Student: The target is the putative 2-succinyl-6-hydroxy-2,4-cyclohexadiene-1-carboxylate synthase from Alteromonadales, perhaps one domain of it. The binder is a nanobody, and both chains are numbered straight along the sequence.
Target sequence: MLAYRCDGDSQRPVLVLLHGLLGDKDDWQAILPRLSRHFCCIALDLPGHGASPALEGDPDSSGFQRVVTHILSTLDELKINRFHLLGYSLGGRIALHLAQHLAKRSPERLLSLHLESCHPGLSDDAERAQRLEQDRRWQQKLLSLPITDFLALWYRQGVFASLSDAQRQRLIQKRAHNSPEALASIYLPTSLGQQADLAQLPGELTIPWHYYVGLQDDKFLALASAWQARQGISLTKVPKAGHNVHLAQPEAFCDALIANLRIQA
Starting binder: QVQLQESGGGLVQAGGSLRLSCAASGTLSSNSIMGWYRQAPGKEREFVATIIRDGIAAYADSVKGRFTISRDNAKNTVYLQMNSLKPEDTAVYYCAVLPWAFDGDMYWGQGTQVTVSS

This is the structural model for those sequences.
Amino acid sequence: MLAYRCDGDSQRPVLVLLHGLLGDKDDWQAILPRLSRHFCCIALDLPGHGASPALEGDPDSSGFQRVVTHILSTLDELKINRFHLLGYSLGGRIALHLAQHLAKRSPERLLSLHLESCHPGLSDDAERAQRLEQDRRWQQKLLSLPITDFLALWYRQGVFASLSDAQRQRLIQKRAHNSPEALASIYLPTSLGQQADLAQLPGELTIPWHYYVGLQDDKFLALASAWQARQGISLTKVPKAGHNVHLAQPEAFCDALIANLRIQA
Amino acid sequence: QVQLQESGGGLVQAGGSLRLSCAASGTLSSNSIMGWYRQAPGKEREFVATIIRDGIAAYADSVKGRFTISRDNAKNTVYLQMNSLKPEDTAVYYCAVLPWAFDGDMYWGQGTQVTVSS
């Protein structure tokens, strides 16, 4: 059973929210008050994060199916049969795997798919191997450095270039409670190097799906633009936002998400 | 690992044209992305256009119909043809390359100044 928070009337349509690495169910706080007026919001703590248990099994093998199983088991326990899905970064990559699983097993359960700043998967085995090796080095730092030193390195990566020094420091302090051992249980198993190439999956779905990217996120804007050009994805570009769009521009993100979640007349 | 050489900037009257080019040294994967960004004084850097190896391009709304991005894969060179230039197009234009399948950091050129006089 994954830990969760529920915001909104239980009679409203369900929206499931999956946070990114180092996050937890409370990362959605800036948008939950507004979204809960329209939805029953179920924000999960992913395995190894927040109040959820560490991911079990071999830490050196792919864990996406194991994470999907834990998410579905939690939703089944809550009696949630049909839901909309929003995933940010790592949570978006997990959402892609969950959508793939449901398309095969129970396609009626997923009502729409919303992807924030996530990678659809690498198409080249050499690139997957290189990414996995980079992630092994990050895991070694995670397990060997004081957590605040690890976080200082983590938030200096190029995808976080839009953060001010004050914003970085606040994130470091907010994330300092993470357990390195618990995080390590999910880090390599959900590496982009372990991920399937799911770039074509959303085009094969019969449900609405949408991608959200910040205009200050140079890398993911380039990725999303190429994906849109090749596959015709529904792309929402949010001004004045970096990698974490819902944190940087919570009102604009909610406007776009609510508009995209409404059924066309 | 990837070095970028930009050329083609300069001063032009409104309504005129310029062609920017950027040659990338080093290895680019089959999934590499090349593109152009720009930054006007006192403003944030903004996206202009990108192109993937297959020639599929994406554009910012502000430049659609006026700018054309193209790519010579044999020379690892990206071009930006800028027509019907306006004073608001005045900026430093940066070549950008993501050499691996959306993994790793983007590489940036030194920038080339484009000035459009009225």

Tutor: Every structure and outcome here is computed, not measured, so experiments could disagree about binding.

Student: The starting design is the first reference. Trial 1 brings A58L and D103S. The binder's A58, in CDR2, only grazes the target's S225, while D103, in CDR3, forms a salt bridge with the target's R131. If this variant were built, would it beat the reference?

Tutor: Probably not; it is predicted to fall short. The model finds no reliable placement for it, so there are no new contacts to read. Serine has no charge to offer R131, which may matter, but A58L comes along and the two effects can't be separated. The reference stays.

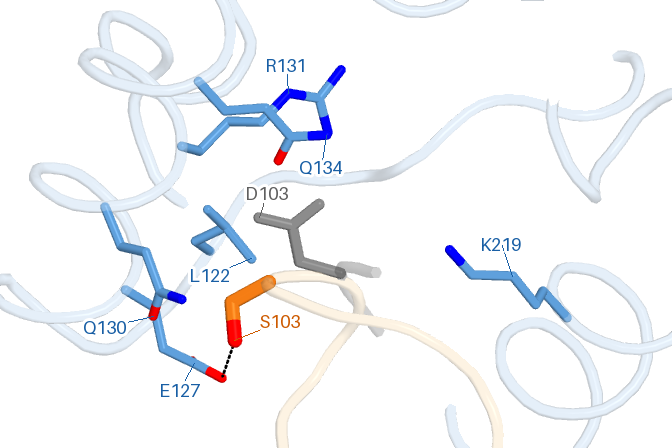
D103S beside the target's E127, Q130 and R131, with the old side chain gray, the new one orange and target residues blue. The close-ups each come from a single predicted structure, whose polar contacts are dashed; the description keeps to bonds found in a majority of the models.

Student: Trial 2 pairs I52W in CDR2 with W100N in CDR3. I52 rests on the target's A226, and W100 on its E127. What happens to binding?

Tutor: It probably deteriorates badly. Again the variant has no trustworthy pose. Asparagine is smaller than tryptophan and lacks its aromatic surface, a plausible loss, though the bulkier W52 could be at fault too. The reference is unchanged.

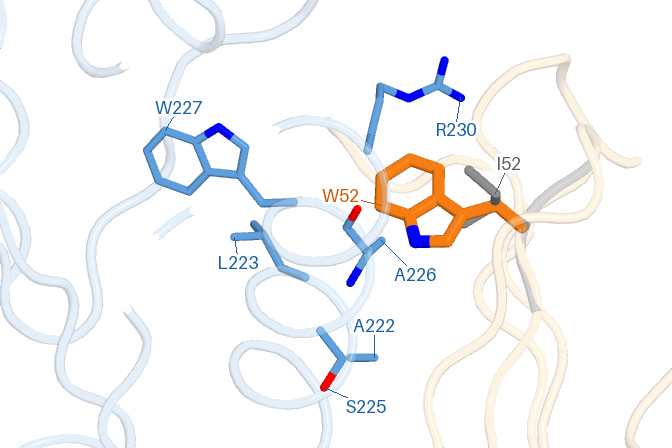
I52W laid onto the earlier design's pose, near the target's A222, A226 and R230.

Student: Trial 3 has two CDR3 substitutions, F102H and D103E. F102 packs against the target's H119, and D103 has its salt bridge with R131. Would you expect them to help?

Tutor: No, engagement seems unaffected; the prediction is roughly a tie. H102 now lies against the target's L122, E127 and R131 and hydrogen-bonds to Q130. E103 gives up the salt bridge, and its backbone hydrogen-bonds to K219. The binder's I33 also reaches L223. Perhaps the gains offset the lost salt bridge. Neither substitution is carried forward.

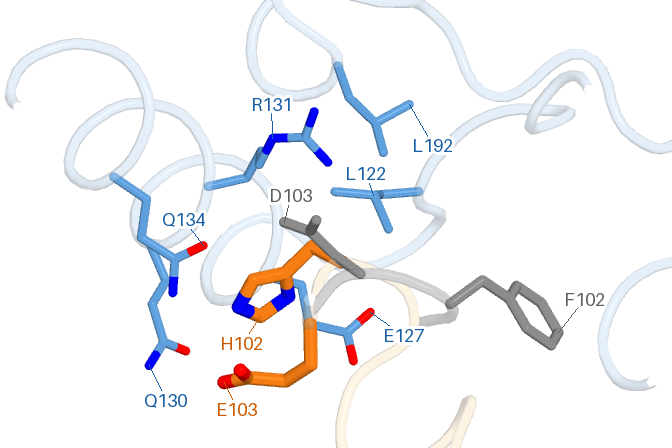
F102H and D103E with the old binder laid onto the new pose, near the target's L122, E127, Q130 and R131.

Student: Trial 4 combines I56V in CDR2 with D105S in CDR3. I56 sits on the target's A229, and D105 just brushes G158. Is this bad news for binding?

Tutor: Yes, very bad news, by the prediction. No dependable pose emerges. Valine is only slightly smaller than isoleucine, so the lost charge at 105 is a candidate cause, but nothing here isolates it. The reference stays.

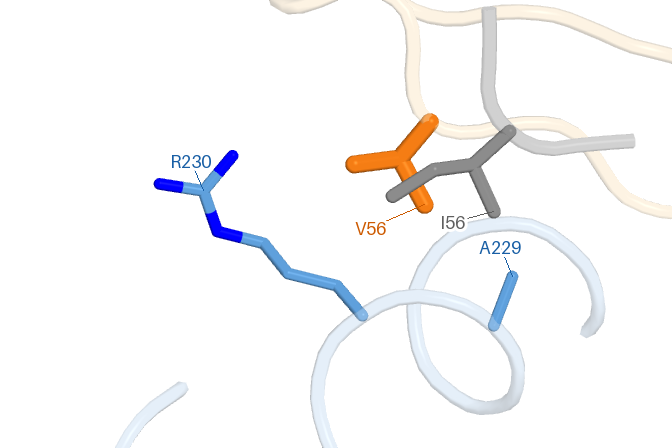
I56V beside the target's A229 and R230.

Student: Trial 5 changes CDR1 twice, S29T and I33K. S29 lightly touches the target's E127, and I33 packs on A222. Would the variant beat the reference?

Tutor: Most likely not; it is expected to be far weaker, and its placement is unresolved. Lysine puts a positive charge where a greasy side chain met an alanine, a likely problem, although S29T is not ruled out. The reference holds.

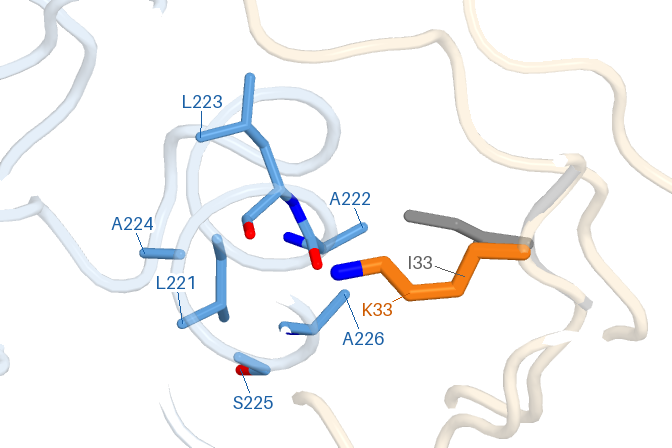
I33K laid onto the earlier design's pose, near the target's A222, L223 and A226.

Student: Trial 6 has D54F in CDR2 and F102N in CDR3. D54 forms a salt bridge with the target's R230; F102 packs on H119. What happens to binding?

Tutor: A steep drop is predicted, with no settled pose. Phenylalanine cannot replace the charge that D54 offers R230, which probably hurts. F102N may contribute as well. The reference is unchanged.

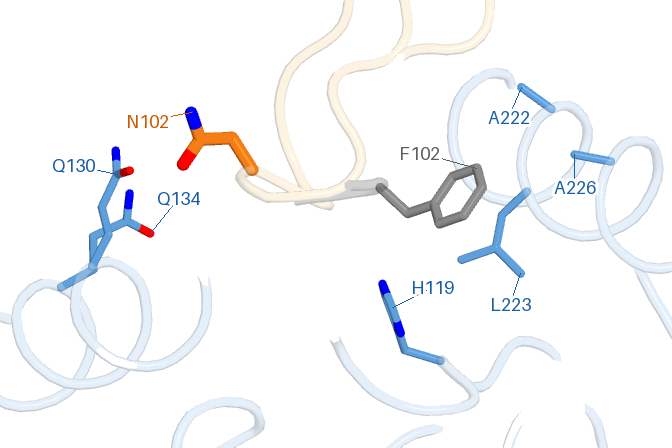
F102N laid onto the earlier design's pose, near the target's H119, Q130 and L223.

Student: Trial 7 also alters D54, as D54G, together with D105Y. The old contacts are the salt bridge to the target's R230 and the light touch on G158. Should this help?

Tutor: No, it should hinder engagement severely, according to the model, which can't place this variant with confidence either. Both substitutions remove a negative charge, and the loss opposite R230 is the easier one to understand. Their shares remain unknown, and the reference stays.

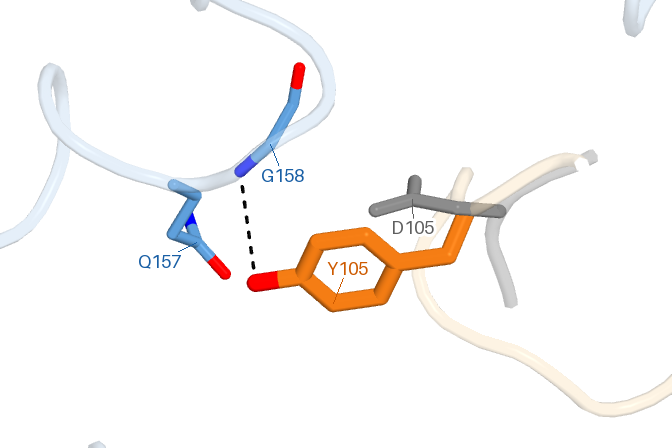
D105Y beside the target's Q157 and G158.

Student: Trial 8 puts in two acids, I33D in CDR1 and T50D in CDR2. I33 packs on the target's A222, and T50 barely reaches S225. Is that bad news?

Tutor: Yes, it is predicted to bind less well. The binder adopts a different pose, in which D33 packs on the target's Q157 and hydrogen-bonds to the backbone of G158, while D50 forms a salt bridge with R137. Charge at 33 probably suits the original greasy surroundings poorly, and the new polar contacts don't seem to compensate. The starting design is still the reference.

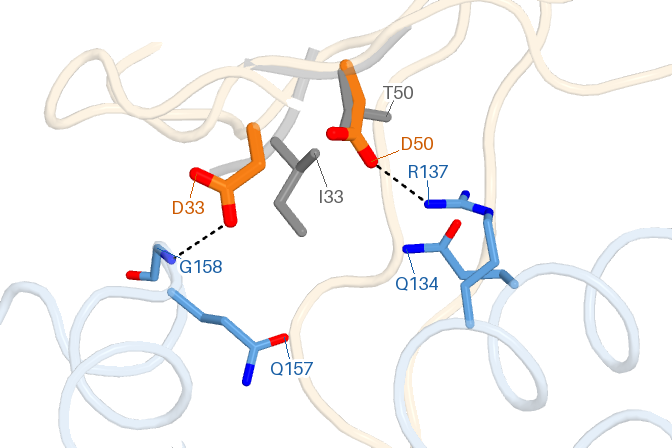
I33D and T50D with the old binder laid onto the new pose, near the target's R137, Q157 and G158.

Student: Trial 9 pairs I52T in CDR2 with F102L in CDR3. I52 rests on the target's A226, F102 on H119. Would this variant beat the reference?

Tutor: Most likely, yes, and by a wide margin. Yet T52 only skims the target's A226 and R230, and L102 only skims K219. These contacts don't explain the gain, nor can it be assigned to either substitution. Both are carried forward in the new reference.

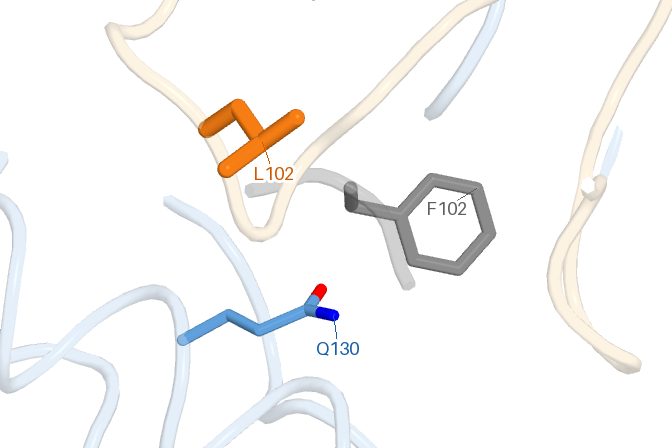
F102L with the old binder laid onto the new pose, near the target's Q130.

Student: Trial 10 returns isoleucine with T52I and adds D105A. T52 skims A226 and R230; D105 now hydrogen-bonds to the backbone of the target's G158. What happens to binding?

Tutor: It probably collapses, with no credible pose. Alanine's side chain cannot make that hydrogen bond, a likely cost. Restoring I52 may cost something too. T52 and D105 stay in the reference.

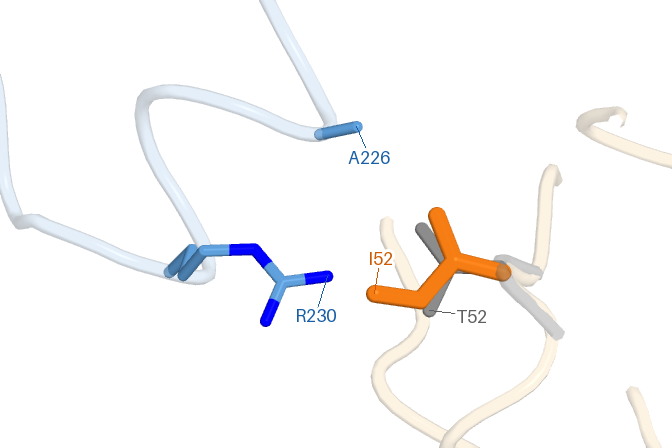
T52I laid onto the earlier design's pose, near the target's A226 and R230.

Student: Trial 11 stays in CDR3, with L98Y and L102F. L98 packs on the target's K219, which L102 barely meets. Would you expect a benefit?

Tutor: No, a large loss is predicted. Y98 lies on the target's D218 and K219, and F102 on Q130. Those contacts look no poorer than before, so they don't explain the result. Both leucines remain in the reference.

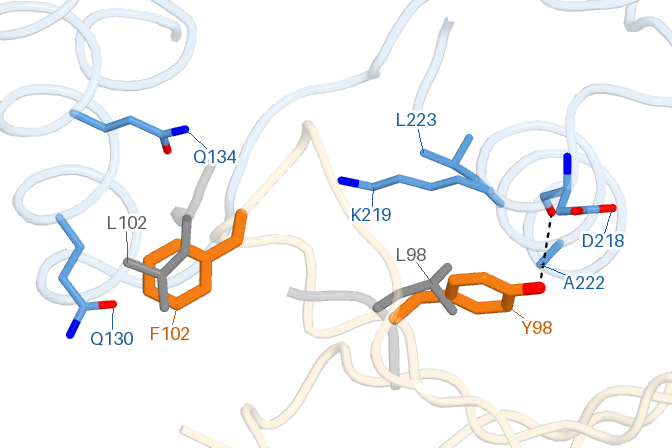
L102F and L98Y near the target's Q130, D218 and K219.

Student: Trial 12 makes CDR1 smaller with S29G and N31S. S29 hydrogen-bonds to the target's E127, and N31 to S123 and E127. Is this bad news?

Tutor: No, it's good news: a plain improvement is predicted. G29 merely touches E127, while S31 hydrogen-bonds to it through both side chain and backbone. Serine is small and still polar, which may help it fit here, but the contact to S123 is gone, so the contacts explain the gain only partly. Both substitutions join the reference.

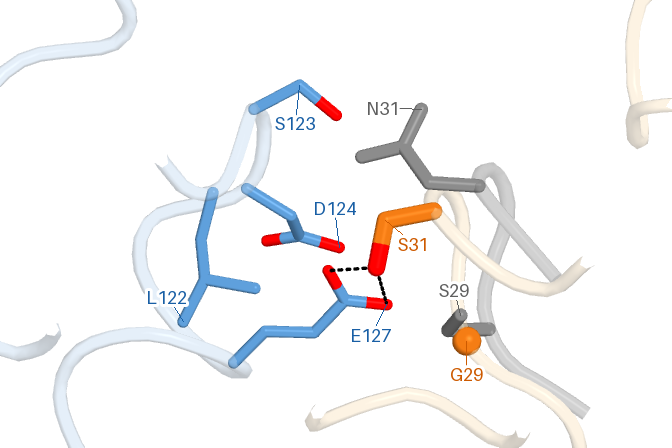
N31S and S29G near the target's S123, D124 and E127.

Student: Trial 13 enlarges CDR2 with I56W and A57I. I56 packs on the target's A229 and R230, and A57 grazes A229. Would it beat the reference?

Tutor: Probably not; it is predicted to fall far short. W56 and I57 keep the same target neighbours, but the binder's framework F47 loses its contact with L221. The added bulk may disturb the fit nearby. The reference keeps I56 and A57.

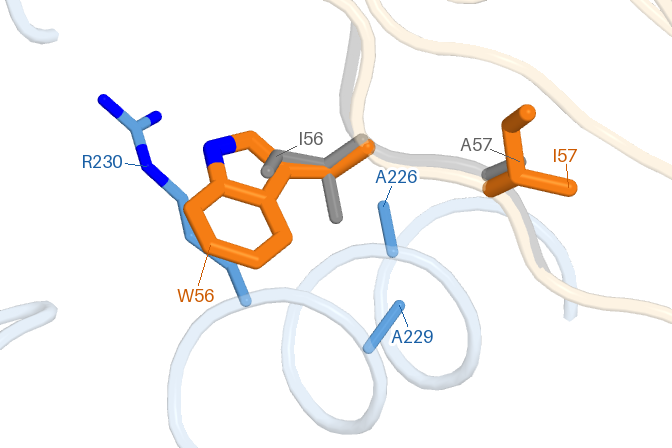
I56W and A57I near the target's A226, A229 and R230.

Student: Trial 14 brings S30R and I33Y, both in CDR1. S30 hydrogen-bonds to the target's D124 and, through its backbone, to E127. I33 touches A222, L223 and A226 lightly. What happens to binding?

Tutor: It probably improves greatly. R30 has no steady contact with the target, whereas Y33 packs on L223 and A226. Elsewhere in the binder, S32 gains a hydrogen bond to E127, F47 reaches A222, and the backbone of P99 hydrogen-bonds to K219; S31 loses its bond to E127. Tyrosine's larger aromatic surface is a reasonable explanation, but S30R is not separated from it. Both enter the reference.

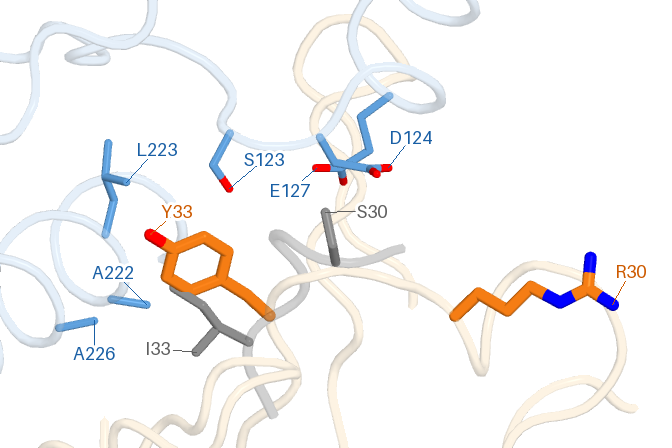
I33Y and S30R near the target's D124, E127, L223 and A226.

Student: Trial 15 has Y33R in CDR1 and A101I in CDR3. Y33 packs on L223 and A226, and A101 on the target's Q130. Should this help?

Tutor: No, it should hinder engagement badly, and the model offers no firm pose. Arginine replaces an aromatic ring with a charge beside greasy residues, a likely fault, though A101I could share the blame. The reference is unchanged.

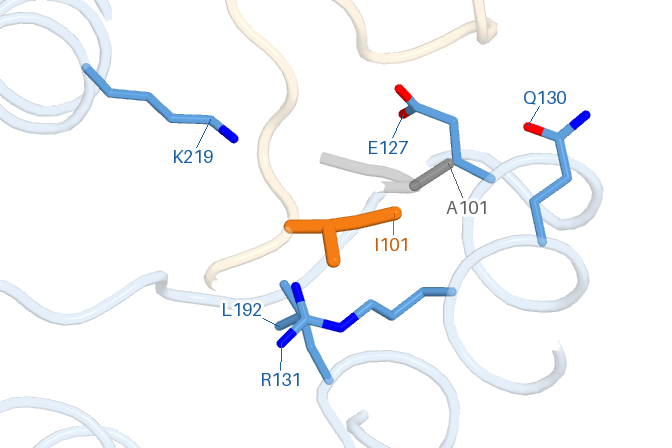
A101I laid onto the earlier design's pose, near the target's E127, Q130 and K219.

Student: Trial 16 joins S32I in CDR1 to D103K in CDR3. S32 hydrogen-bonds to the target's E127, and D103 has its salt bridge with R131. Is this bad news?

Tutor: Yes, weaker binding is predicted. I32 packs on D124 and E127 without the hydrogen bond. K103 finds a salt bridge with the target's D135, a backbone hydrogen bond to Q134, and packing on W138, W154 and Q157, but it also sits near R131, whose like charge probably counts against it. Neither substitution is kept.

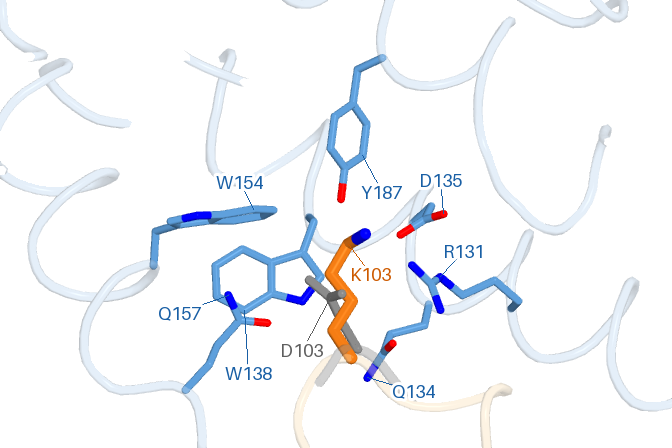
D103K near the target's R131, D135, W138 and W154.

Student: With the trials finished, which design is best?

Tutor: The reference from trial 14, predicted to be far better than the start. It carries S29G, S30R, N31S, I33Y, I52T and F102L.
Final binder: QVQLQESGGGLVQAGGSLRLSCAASGTLGRSSYMGWYRQAPGKEREFVATITRDGIAAYADSVKGRFTISRDNAKNTVYLQMNSLKPEDTAVYYCAVLPWALDGDMYWGQGTQVTVSS

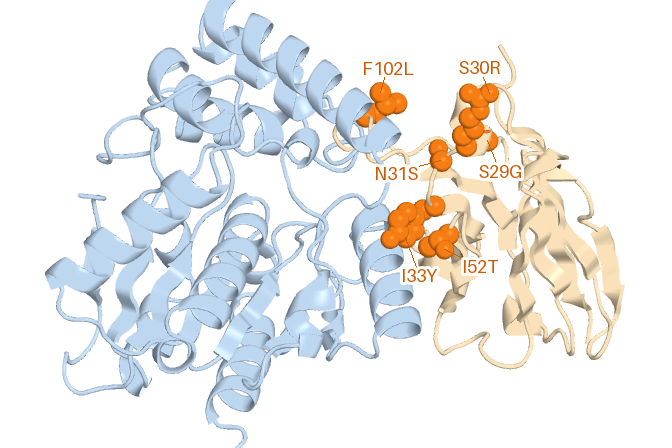
The whole final complex, target pale blue and binder pale orange, with the side chains that differ from the start as orange spheres.

Student: So what does this target want from a binder?

Tutor: The predictions favor an aromatic, uncharged residue at 33, against the target's L223 and A226. Lysine, aspartate and arginine there all come with losses, though always alongside another substitution. They also favor acids facing the target's arginines: D54 for R230 and D103 for R131. Both replacements of D54 lose heavily. At 103, serine and lysine lose, while glutamate breaks even alongside H102. D105 is worth keeping too, since serine, tyrosine and alanine all accompany large losses.

In CDR2, I56 looks best left alone on A229 and R230, and threonine at 52 is favored over isoleucine or tryptophan. In CDR3, leucine at 102 appears in the best design and W100 covers a broad patch including L122, F220 and L223. In CDR1, small residues at 29 and 31 and a polar S32 near E127 seem to suit the site. What to avoid is charge at 33, lost acids at 54, 103 and 105, and extra bulk around 56 and 57. Because the substitutions always come in pairs, each lesson is a lead to test singly.